User: How can an antibody grip a site where a loop rich in glycine and aromatic residues lies among acidic and basic side chains? The target is a DUF6086 family protein from Streptomyces.

Target sequence: MSMNFDIGDETLWNPSNGAGRLFLRQLELFEAELNLPSGIGQGKYWGDPDTLEVDPVAYAEFVRTLVARHCRTGHSVILALSEGFVATAVALARRAGIDVRVPGDTRTTTAAVFTALDTRARELDRSMAC

Starting Fv: VH: QVQLVQSGAEVKKPGSSVKVSCKASGGTFRRYADSWVRQAPGQGLEYLGYIVPHKGSTRYNQKFKGRVTITADKSTSTAYMELSSLRSEDTAVYYCARDVIHPRTGTFDLYWGQGTMVTVSS VL: DVVMTQSPLSLPVTLGQPASISCRSSQSLQGLLGTNFLYWFQQRPGQSPRRLIYKGSNRASGVPDRFSGSGSGTDFTLKISRVEAEDVGVYYCMQGLEFPSTFGQGTKLEIK

The two are predicted to dock like this:
């Protein structure tokens, strides 16, 4: 079985249930960490909980906030634990037409962390079914 | 305004098949799921299955053991439910229901057909 | 299949008075994101069903605010704050978490 992450009439990502559930559980954790709704809702169709709708306005705000926080942390273990989720969220946002750029912070560490994140997101995008 | 019109009442003999149509008009129909539900006389509602036409996916209630087939024609915005090997207990009103997502707002509306009486008797 | 149990099955009500219908599921209807996959439908005499409440507590478009849904997990309630003549009919709860979707037995609401 698989899940669908949709925006309007387009499927952005069609993961296996295992990958999709892992993403959703992490999404819930980061929604709590940021105190910010992601804009991803479960159960798009009547009787079909495997389809999730992406609200691009809310998701853009969520991903931008997530990336800004990720790029500003100086804690290497936090970066390692979160990079996989953040990169996947960025890849999904770009498929939704959301522009995700380096945060406005001018620190050199911010630019380096973002470059690593961007590289990872591009790698994951090649593996994400749609 | 969106309207679902189902095919007319049918009288069938046991062992035969019936195919009920459900045609939608009056709206945008790119993203939707069509469900089929039945109601025996004086009884409650029973779910048969659904189709998501733009994905081509279907699911069927295993109670019917492959007797139910749900198809769609996207060009005419019409869904079909076929029930084979009919029995007297299949006598019911058959409803289609369309769950439509509106692309610009992402809101959901559920529309029902008028129902199709299928009577199975010898 | 998930068993949905409604009570009462028959509900005579005086016009203008409140009504309350209970629905219980044999397992939790809460999904991974906390959504309760519980729906309420109204079927007026001689008509097709009409969705009143989706995902536990959300009113469908065009449903009067005298209708409200509450509850979570396995226990859900539909309330009508002031019953009107047009509210006569049969009310069904339905779960949408586990395929196939399953309905309660129905509650027939009548005016005394």
């Amino acid at each position: 079985m698989s899940m669908n992450f949709d925006i309007g009439d387009e499927t952005l990502w069609n993961p296996s249930n295992g990958a999709g559930r892992l993403f959703l559980r992490q999404l819930e954790l980061f929604e709590a960490e940021l105190n910010l709704p992601s804009g991803i809702g479960q159960g798009k169709y009547w009787g079909d909980p495997d389809t999730l709708e992406v609200d691009p306005v809310a998701y853009a705000e969520f991903v931008r906030t997530l990336v800004a926080r990720h790029c500003r942390t100086g804690h290497s273990v936090i970066l390692a634990l979160s990079e996989g989720f953040v990169a996947t969220a960025v890849a999904l946002a770009r498929r939704a037409g959301i522009d995700v750029r380096v945060p406005g912070d001018t620190r050199t560490t911010t630019a380096a962390v973002f470059t690593a994140l961007d590289t990872r997101a591009r790698e994951l995008d090649r593996s994400m079914a749609c | 305004q969106v309207q679902l019109v189902q095919s007319g009442a049918e009288v069938k003999k046991p062992g035969s098949s019936v195919k009920v149509s459900c045609k939608a008009s009056g709206g945008t129909f790119r993203r939707y799921a069509d469900s089929w539900v039945r109601q025996a006389p004086g009884q409650g509602l029973e779910y048969l299955g659904y189709i998501v036409p733009h994905k081509g996916s279907t699911r069927y209630n295993q109670k019917f053991k492959g007797r139910v087939t749900i198809t769609a024609d996207k060009s005419t915005s019409t869904a079909y439910m076929e029930l084979s090997s009919l029995r007297s207990e299949d006598t019911a009103v058959y409803y289609c229901a369309r769950d439509v997502i509106h692309p610009r707002t992402g809101t959901f509306d559920l529309y029902w057909g008028q129902g199709t009486m299928v009577t199975v008797s010898s | 299949d998930v068993v949905m149990t409604q009570s009462p099955l028959s509900l005579p009500v005086t016009l203008g008075q409140p009504a309350s219908i209970s629905c219980r599921s044999s397992q939790s209807l809460q999904g991974l994101l906390g959504t309760n996959f519980l729906y309420w439908f109204q079927q007026r005499p001689g008509q097709s069903p009409r969705r009143l409440i989706y995902k536990g507590s959300n009113r469908a478009s065009g449903v009067p605010d005298r209708f409200s849904g509450s509850g979570s997990g396995t226990d859900f309630t539909l309330k009508i704050s002031r019953v009107e003549a047009e509210d006569v009919g049969v009310y069904y709860c339905m779960q949408g978490l586990e395929f196939p979707s399953t309905f309660g037995q129905g509650t027939k609401l009548e005016i005394k």

Model: It must cover nonpolar surface while accommodating the surrounding charges. Every structure and outcome here is computed, and none rests on experiment. Antibody residues carry VH or VL, unprefixed residues are the target's, and numbering is sequential along each chain.

Initially, both chains surround Trp46, basic VH residues pair with Asp6 and Asp9, and CDR-L1 rests against the helix bearing Leu24. Each design is compared with the incumbent, the best so far.

User: What does VL p.Leu32Gln + VL p.Met94Leu do?

Model: It is predicted to diminish binding. VL Leu32 originally lies against Arg21 and Arg25, and VL Met94 against Trp46. The variant has no reliable pose, so neither mutation can be singled out.

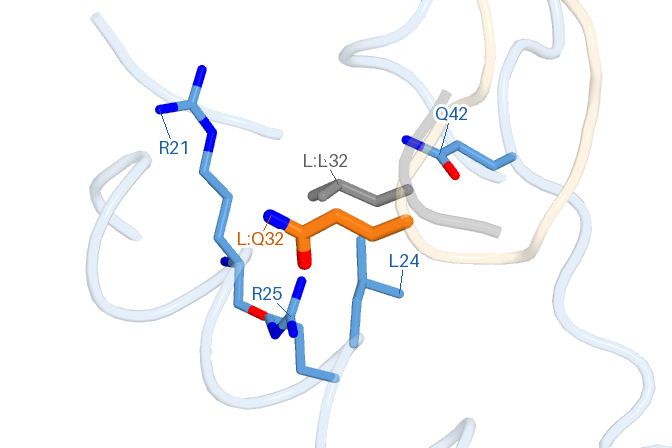
VL p.Leu32Gln near Arg21 and Arg25, with the old side chain gray, the new orange and target residues blue. These views use one predicted model apiece and draw its polar contacts as dashes; some don't hold up in repeat predictions, and the text doesn't count them.

User: And VH p.Arg31Tyr?

Model: This is computed to be unfavorable. The CDR-H1 arginine forms a salt bridge with Asp6 and a hydrogen bond to the Gly8 backbone, though it sits near the similarly charged Lys44. Tyrosine's contacts cannot be assigned confidently.

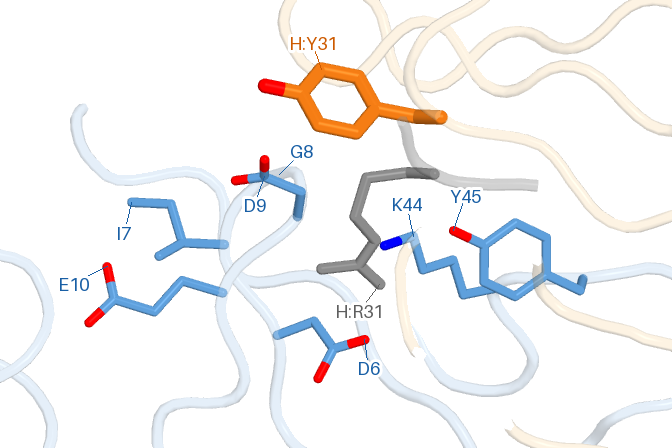
VH p.Arg31Tyr beside Asp6, Gly8 and Lys44.

User: What about VH p.Arg31Tyr + VH p.Ser35Val?

Model: The pair is predicted to be harmless, and the incumbent stays. VH Tyr31 keeps only the Asp9 contact, while VH Val35 meets Trp46 as serine does. Since tyrosine alone fares worse, valine may compensate by offering the indole a nonpolar neighbor.

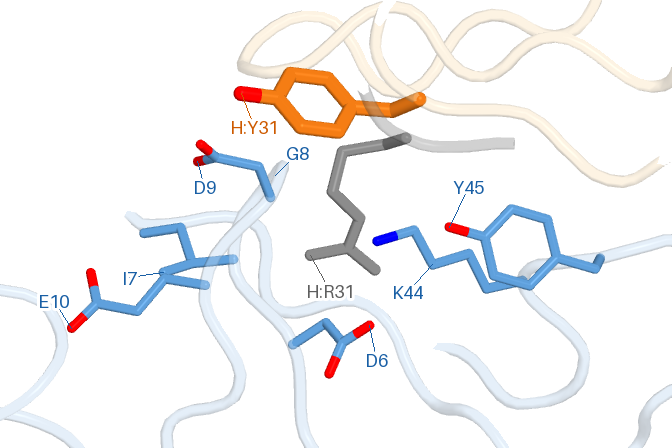
VH p.Arg31Tyr in the double mutant, near Asp9 and Tyr45.

User: How does VL p.Leu33Pro + VL p.Tyr39Arg fare?

Model: It is less likely to bind, by the model. VL Leu33 contacts Leu24 and hydrogen-bonds through its backbone to Gln42, while VL Tyr39 borders Trp46. No dependable pose emerges, but proline could distort CDR-L1, and arginine could bury a charge.

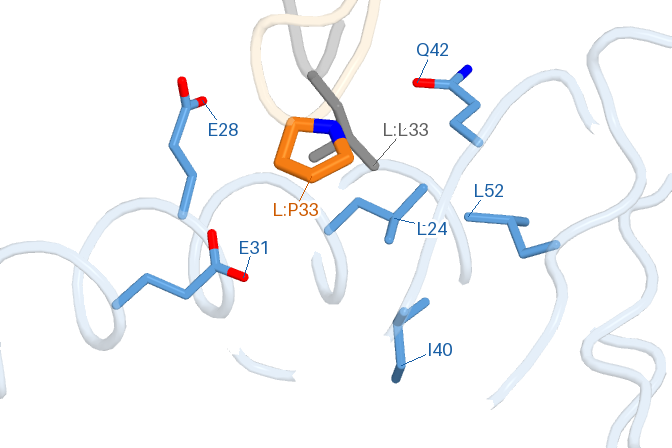
VL p.Leu33Pro near Leu24 and Gln42.

User: What happens with VH p.Arg31Asn?

Model: It is predicted to boost binding and becomes the incumbent. Asparagine gives up the Asp6 salt bridge, keeps the Gly8 backbone bond, and adds hydrogen bonds to Lys44 and Tyr45. A neutral amide plausibly suits this mixed-charge patch because it no longer repels Lys44.

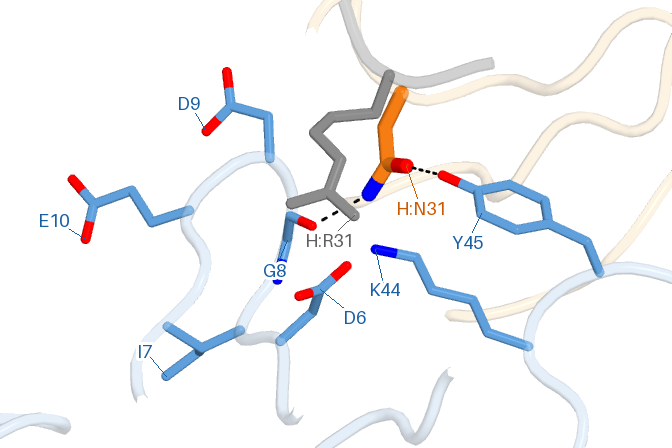
VH p.Arg31Asn among Gly8, Lys44 and Tyr45.

User: And VH p.Ala33Leu + VH p.Ser35Arg?

Model: That is computed to be strongly unfavorable. The small originals contact Tyr45 and Trp46, respectively. Larger replacements may crowd those rings, although there is no trustworthy pose to confirm it.

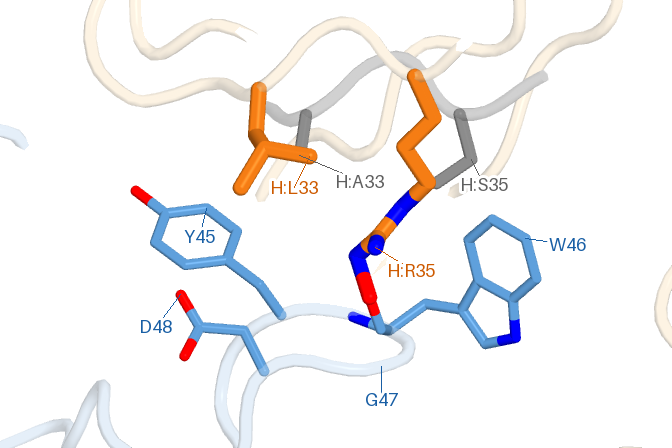
VH p.Ala33Leu + VH p.Ser35Arg beside Tyr45 and Trp46.

User: What of VH p.Lys55Arg + VL p.Leu32Ile?

Model: The combination is predicted to be helpful, and both mutations carry forward. VH Arg55 preserves the Asp6 salt bridge and trades a Thr11 hydrogen bond for contact with Asn4. VL Ile32 adds Arg25 to the incumbent's contacts with Arg21 and Leu24. Elsewhere, VH Tyr50 reaches Gly47 and VL Leu33 reaches Leu27, while VH Asn31 exchanges its hydrogen bonds for one to the Asp9 backbone. Broader packing may explain the gain, but neither mutation is isolated.

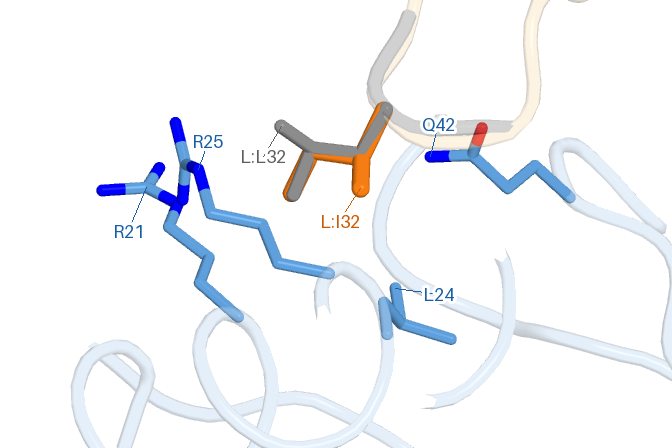
VL p.Leu32Ile beside Arg21, Leu24 and Arg25.

User: Does VL p.Lys55Val change anything?

Model: It is computed to be neutral and is not kept. The CDR-L2 lysine hydrogen-bonds to the backbones of Gln42 and Gly43, whereas valine only grazes Gly43. Those bonds may be dispensable, or offset as VH Asn31 regains its bonds to Lys44 and Tyr45.

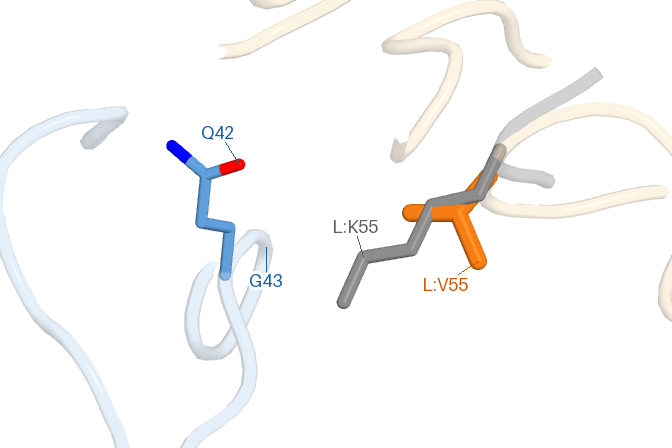
VL p.Lys55Val next to Gln42 and Gly43.

User: How about VH p.Tyr32Trp + VL p.Gly96Pro?

Model: This design is about as likely to bind, by the model, so the incumbent stands. Either aromatic at VH position 32 merely brushes Tyr45. VL Pro96 adds packing against Trp46, but losses elsewhere, including VH His54 against Asp9, may cancel that.

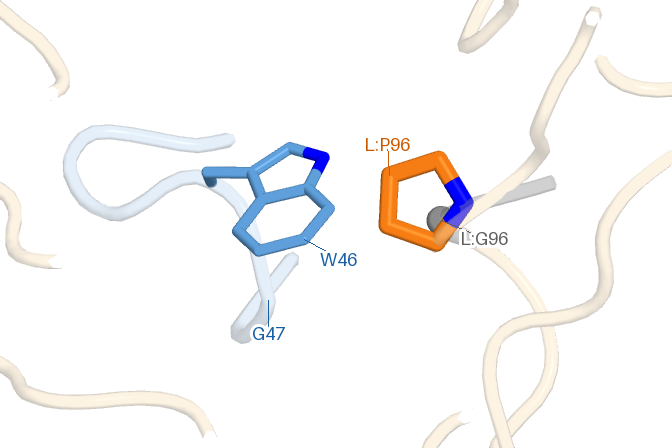
VL p.Gly96Pro near Trp46 and Gly47.

User: And VL p.Ile32Gln?

Model: The mutation is predicted to be harmful. Glutamine retains contact with Arg21 and Leu24, and the backbone bond to Gln42, but loses Arg25. A hydrocarbon side chain probably better matches Leu24 and the arginines' aliphatic stems.

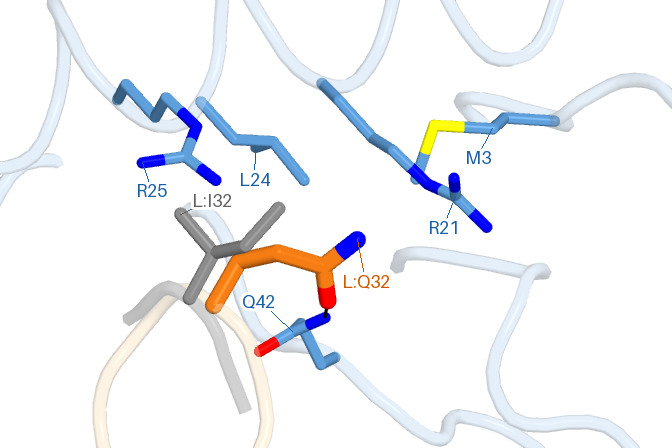
VL p.Ile32Gln alongside Arg21, Leu24 and Arg25.

User: What comes of VH p.Asn31Met + VH p.Val52Trp?

Model: Binding is predicted to diminish sharply. Methionine touches Asp6, Asp9 and Lys44 but lacks asparagine's hydrogen bond to the Asp9 backbone. Tryptophan keeps valine's Tyr45 contact and adds Thr51, while VH Tyr50 loses Gly47 and VH His54 loses Asp9. Both lost polarity and added bulk could contribute.

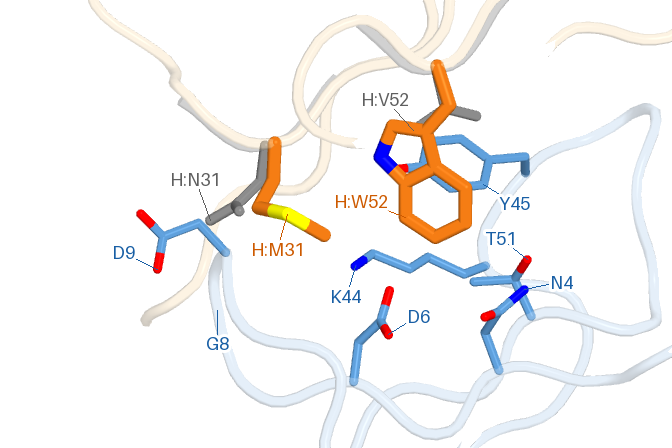
VH p.Asn31Met + VH p.Val52Trp near Asp9, Tyr45 and Thr51.

User: What about VL p.Gly34Ala + VL p.Ser101Thr?

Model: Together they are computed to be unfavorable. Alanine skims Glu28, where glycine has no steady contact, and threonine, like serine, hardly reaches the target. These contacts explain little, though VL Leu33 loses its packing and backbone bond with Gln42, suggesting a shift in CDR-L1.

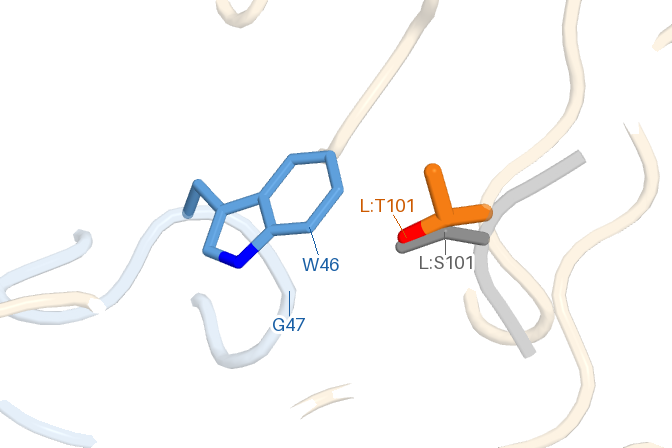
VL p.Ser101Thr near Trp46 and Gly47.

User: And VH p.Val52Trp alone?

Model: It is less likely to bind, by the model. Tryptophan retains Tyr45 and reaches Asp48, but VH Tyr50 loses its Asp48 hydrogen bond and Gly47 contact, so the large ring seems to displace its CDR-H2 neighbor. The steeper drop when VH p.Asn31Met accompanies it suggests that methionine carries its own cost.

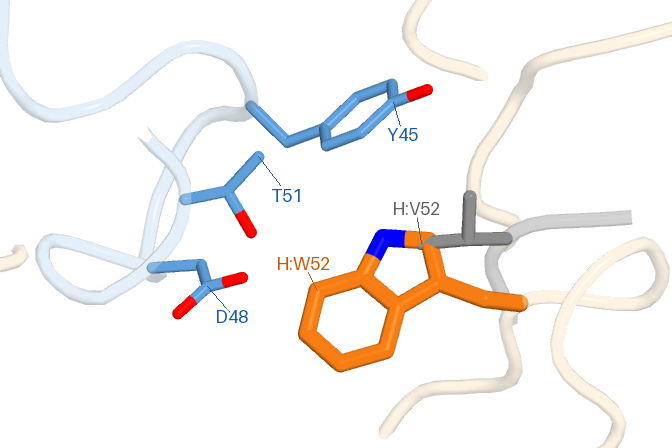
VH p.Val52Trp among Tyr45, Asp48 and Thr51.

User: What does VH p.Ile101Tyr do?

Model: It is predicted to boost binding greatly and is kept. In CDR-H3, isoleucine contacts only Lys44, whereas tyrosine spans Lys44 and Glu53. Its longer, polar-tipped ring plausibly covers their carbon chains while tolerating their charges. VH Asn31 also regains its Lys44 hydrogen bond, and VH Val37 meets Trp46.

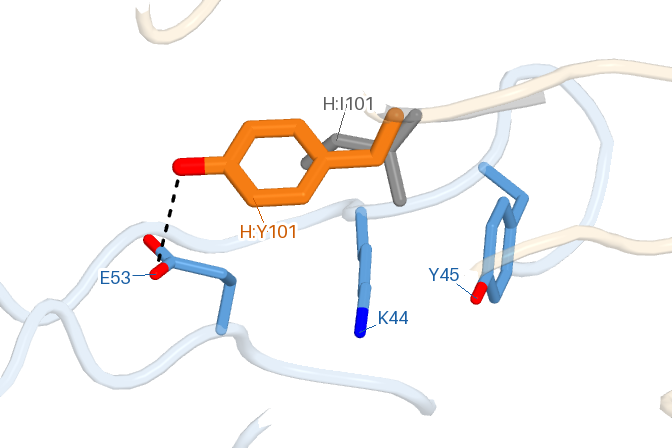
VH p.Ile101Tyr beside Lys44, Tyr45 and Glu53.

User: Which design is best overall?

Model: The one carrying VH p.Arg31Asn + VH p.Lys55Arg + VH p.Ile101Tyr + VL p.Leu32Ile. By the model, it is far more likely to bind than the start, and its interface is confidently predicted.

Its sequence: VH: QVQLVQSGAEVKKPGSSVKVSCKASGGTFRNYADSWVRQAPGQGLEYLGYIVPHRGSTRYNQKFKGRVTITADKSTSTAYMELSSLRSEDTAVYYCARDVYHPRTGTFDLYWGQGTMVTVSS VL: DVVMTQSPLSLPVTLGQPASISCRSSQSLQGILGTNFLYWFQQRPGQSPRRLIYKGSNRASGVPDRFSGSGSGTDFTLKISRVEAEDVGVYYCMQGLEFPSTFGQGTKLEIK

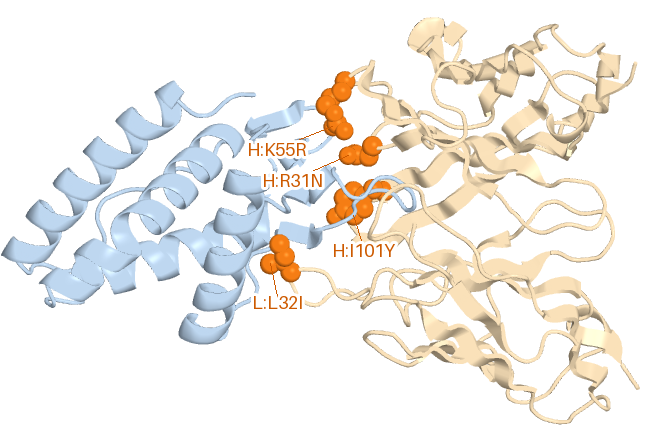
The whole final complex, with the target pale blue, the binder pale orange and side chains differing from the start as orange spheres.

User: What does this target want from a binder?

Model: The predictions favor a largely nonpolar pocket around Trp46, lined by VH Tyr47, VH Leu110, VH Trp112, VL Tyr39, VL Phe41 and VL Met94, with VH Asp99 hydrogen-bonding to the tryptophan's backbone. Beside Tyr45 and Trp46, they favor small residues at VH positions 33, 35 and 52.

On the charged surface, they favor tyrosine at VH 101 across Lys44 and Glu53, a neutral amide at VH 31, and a basic residue at VH 55 for Asp6. Along the helix, they favor aliphatic residues at VL 32 and 33, with their backbone bonds to Gln42 intact.

They argue against tryptophan at VH 52 and glutamine at VL 32. From paired mutations only, they also caution against methionine at VH 31, arginine in the Trp46 pocket, and changes that constrain the CDR-L1 backbone.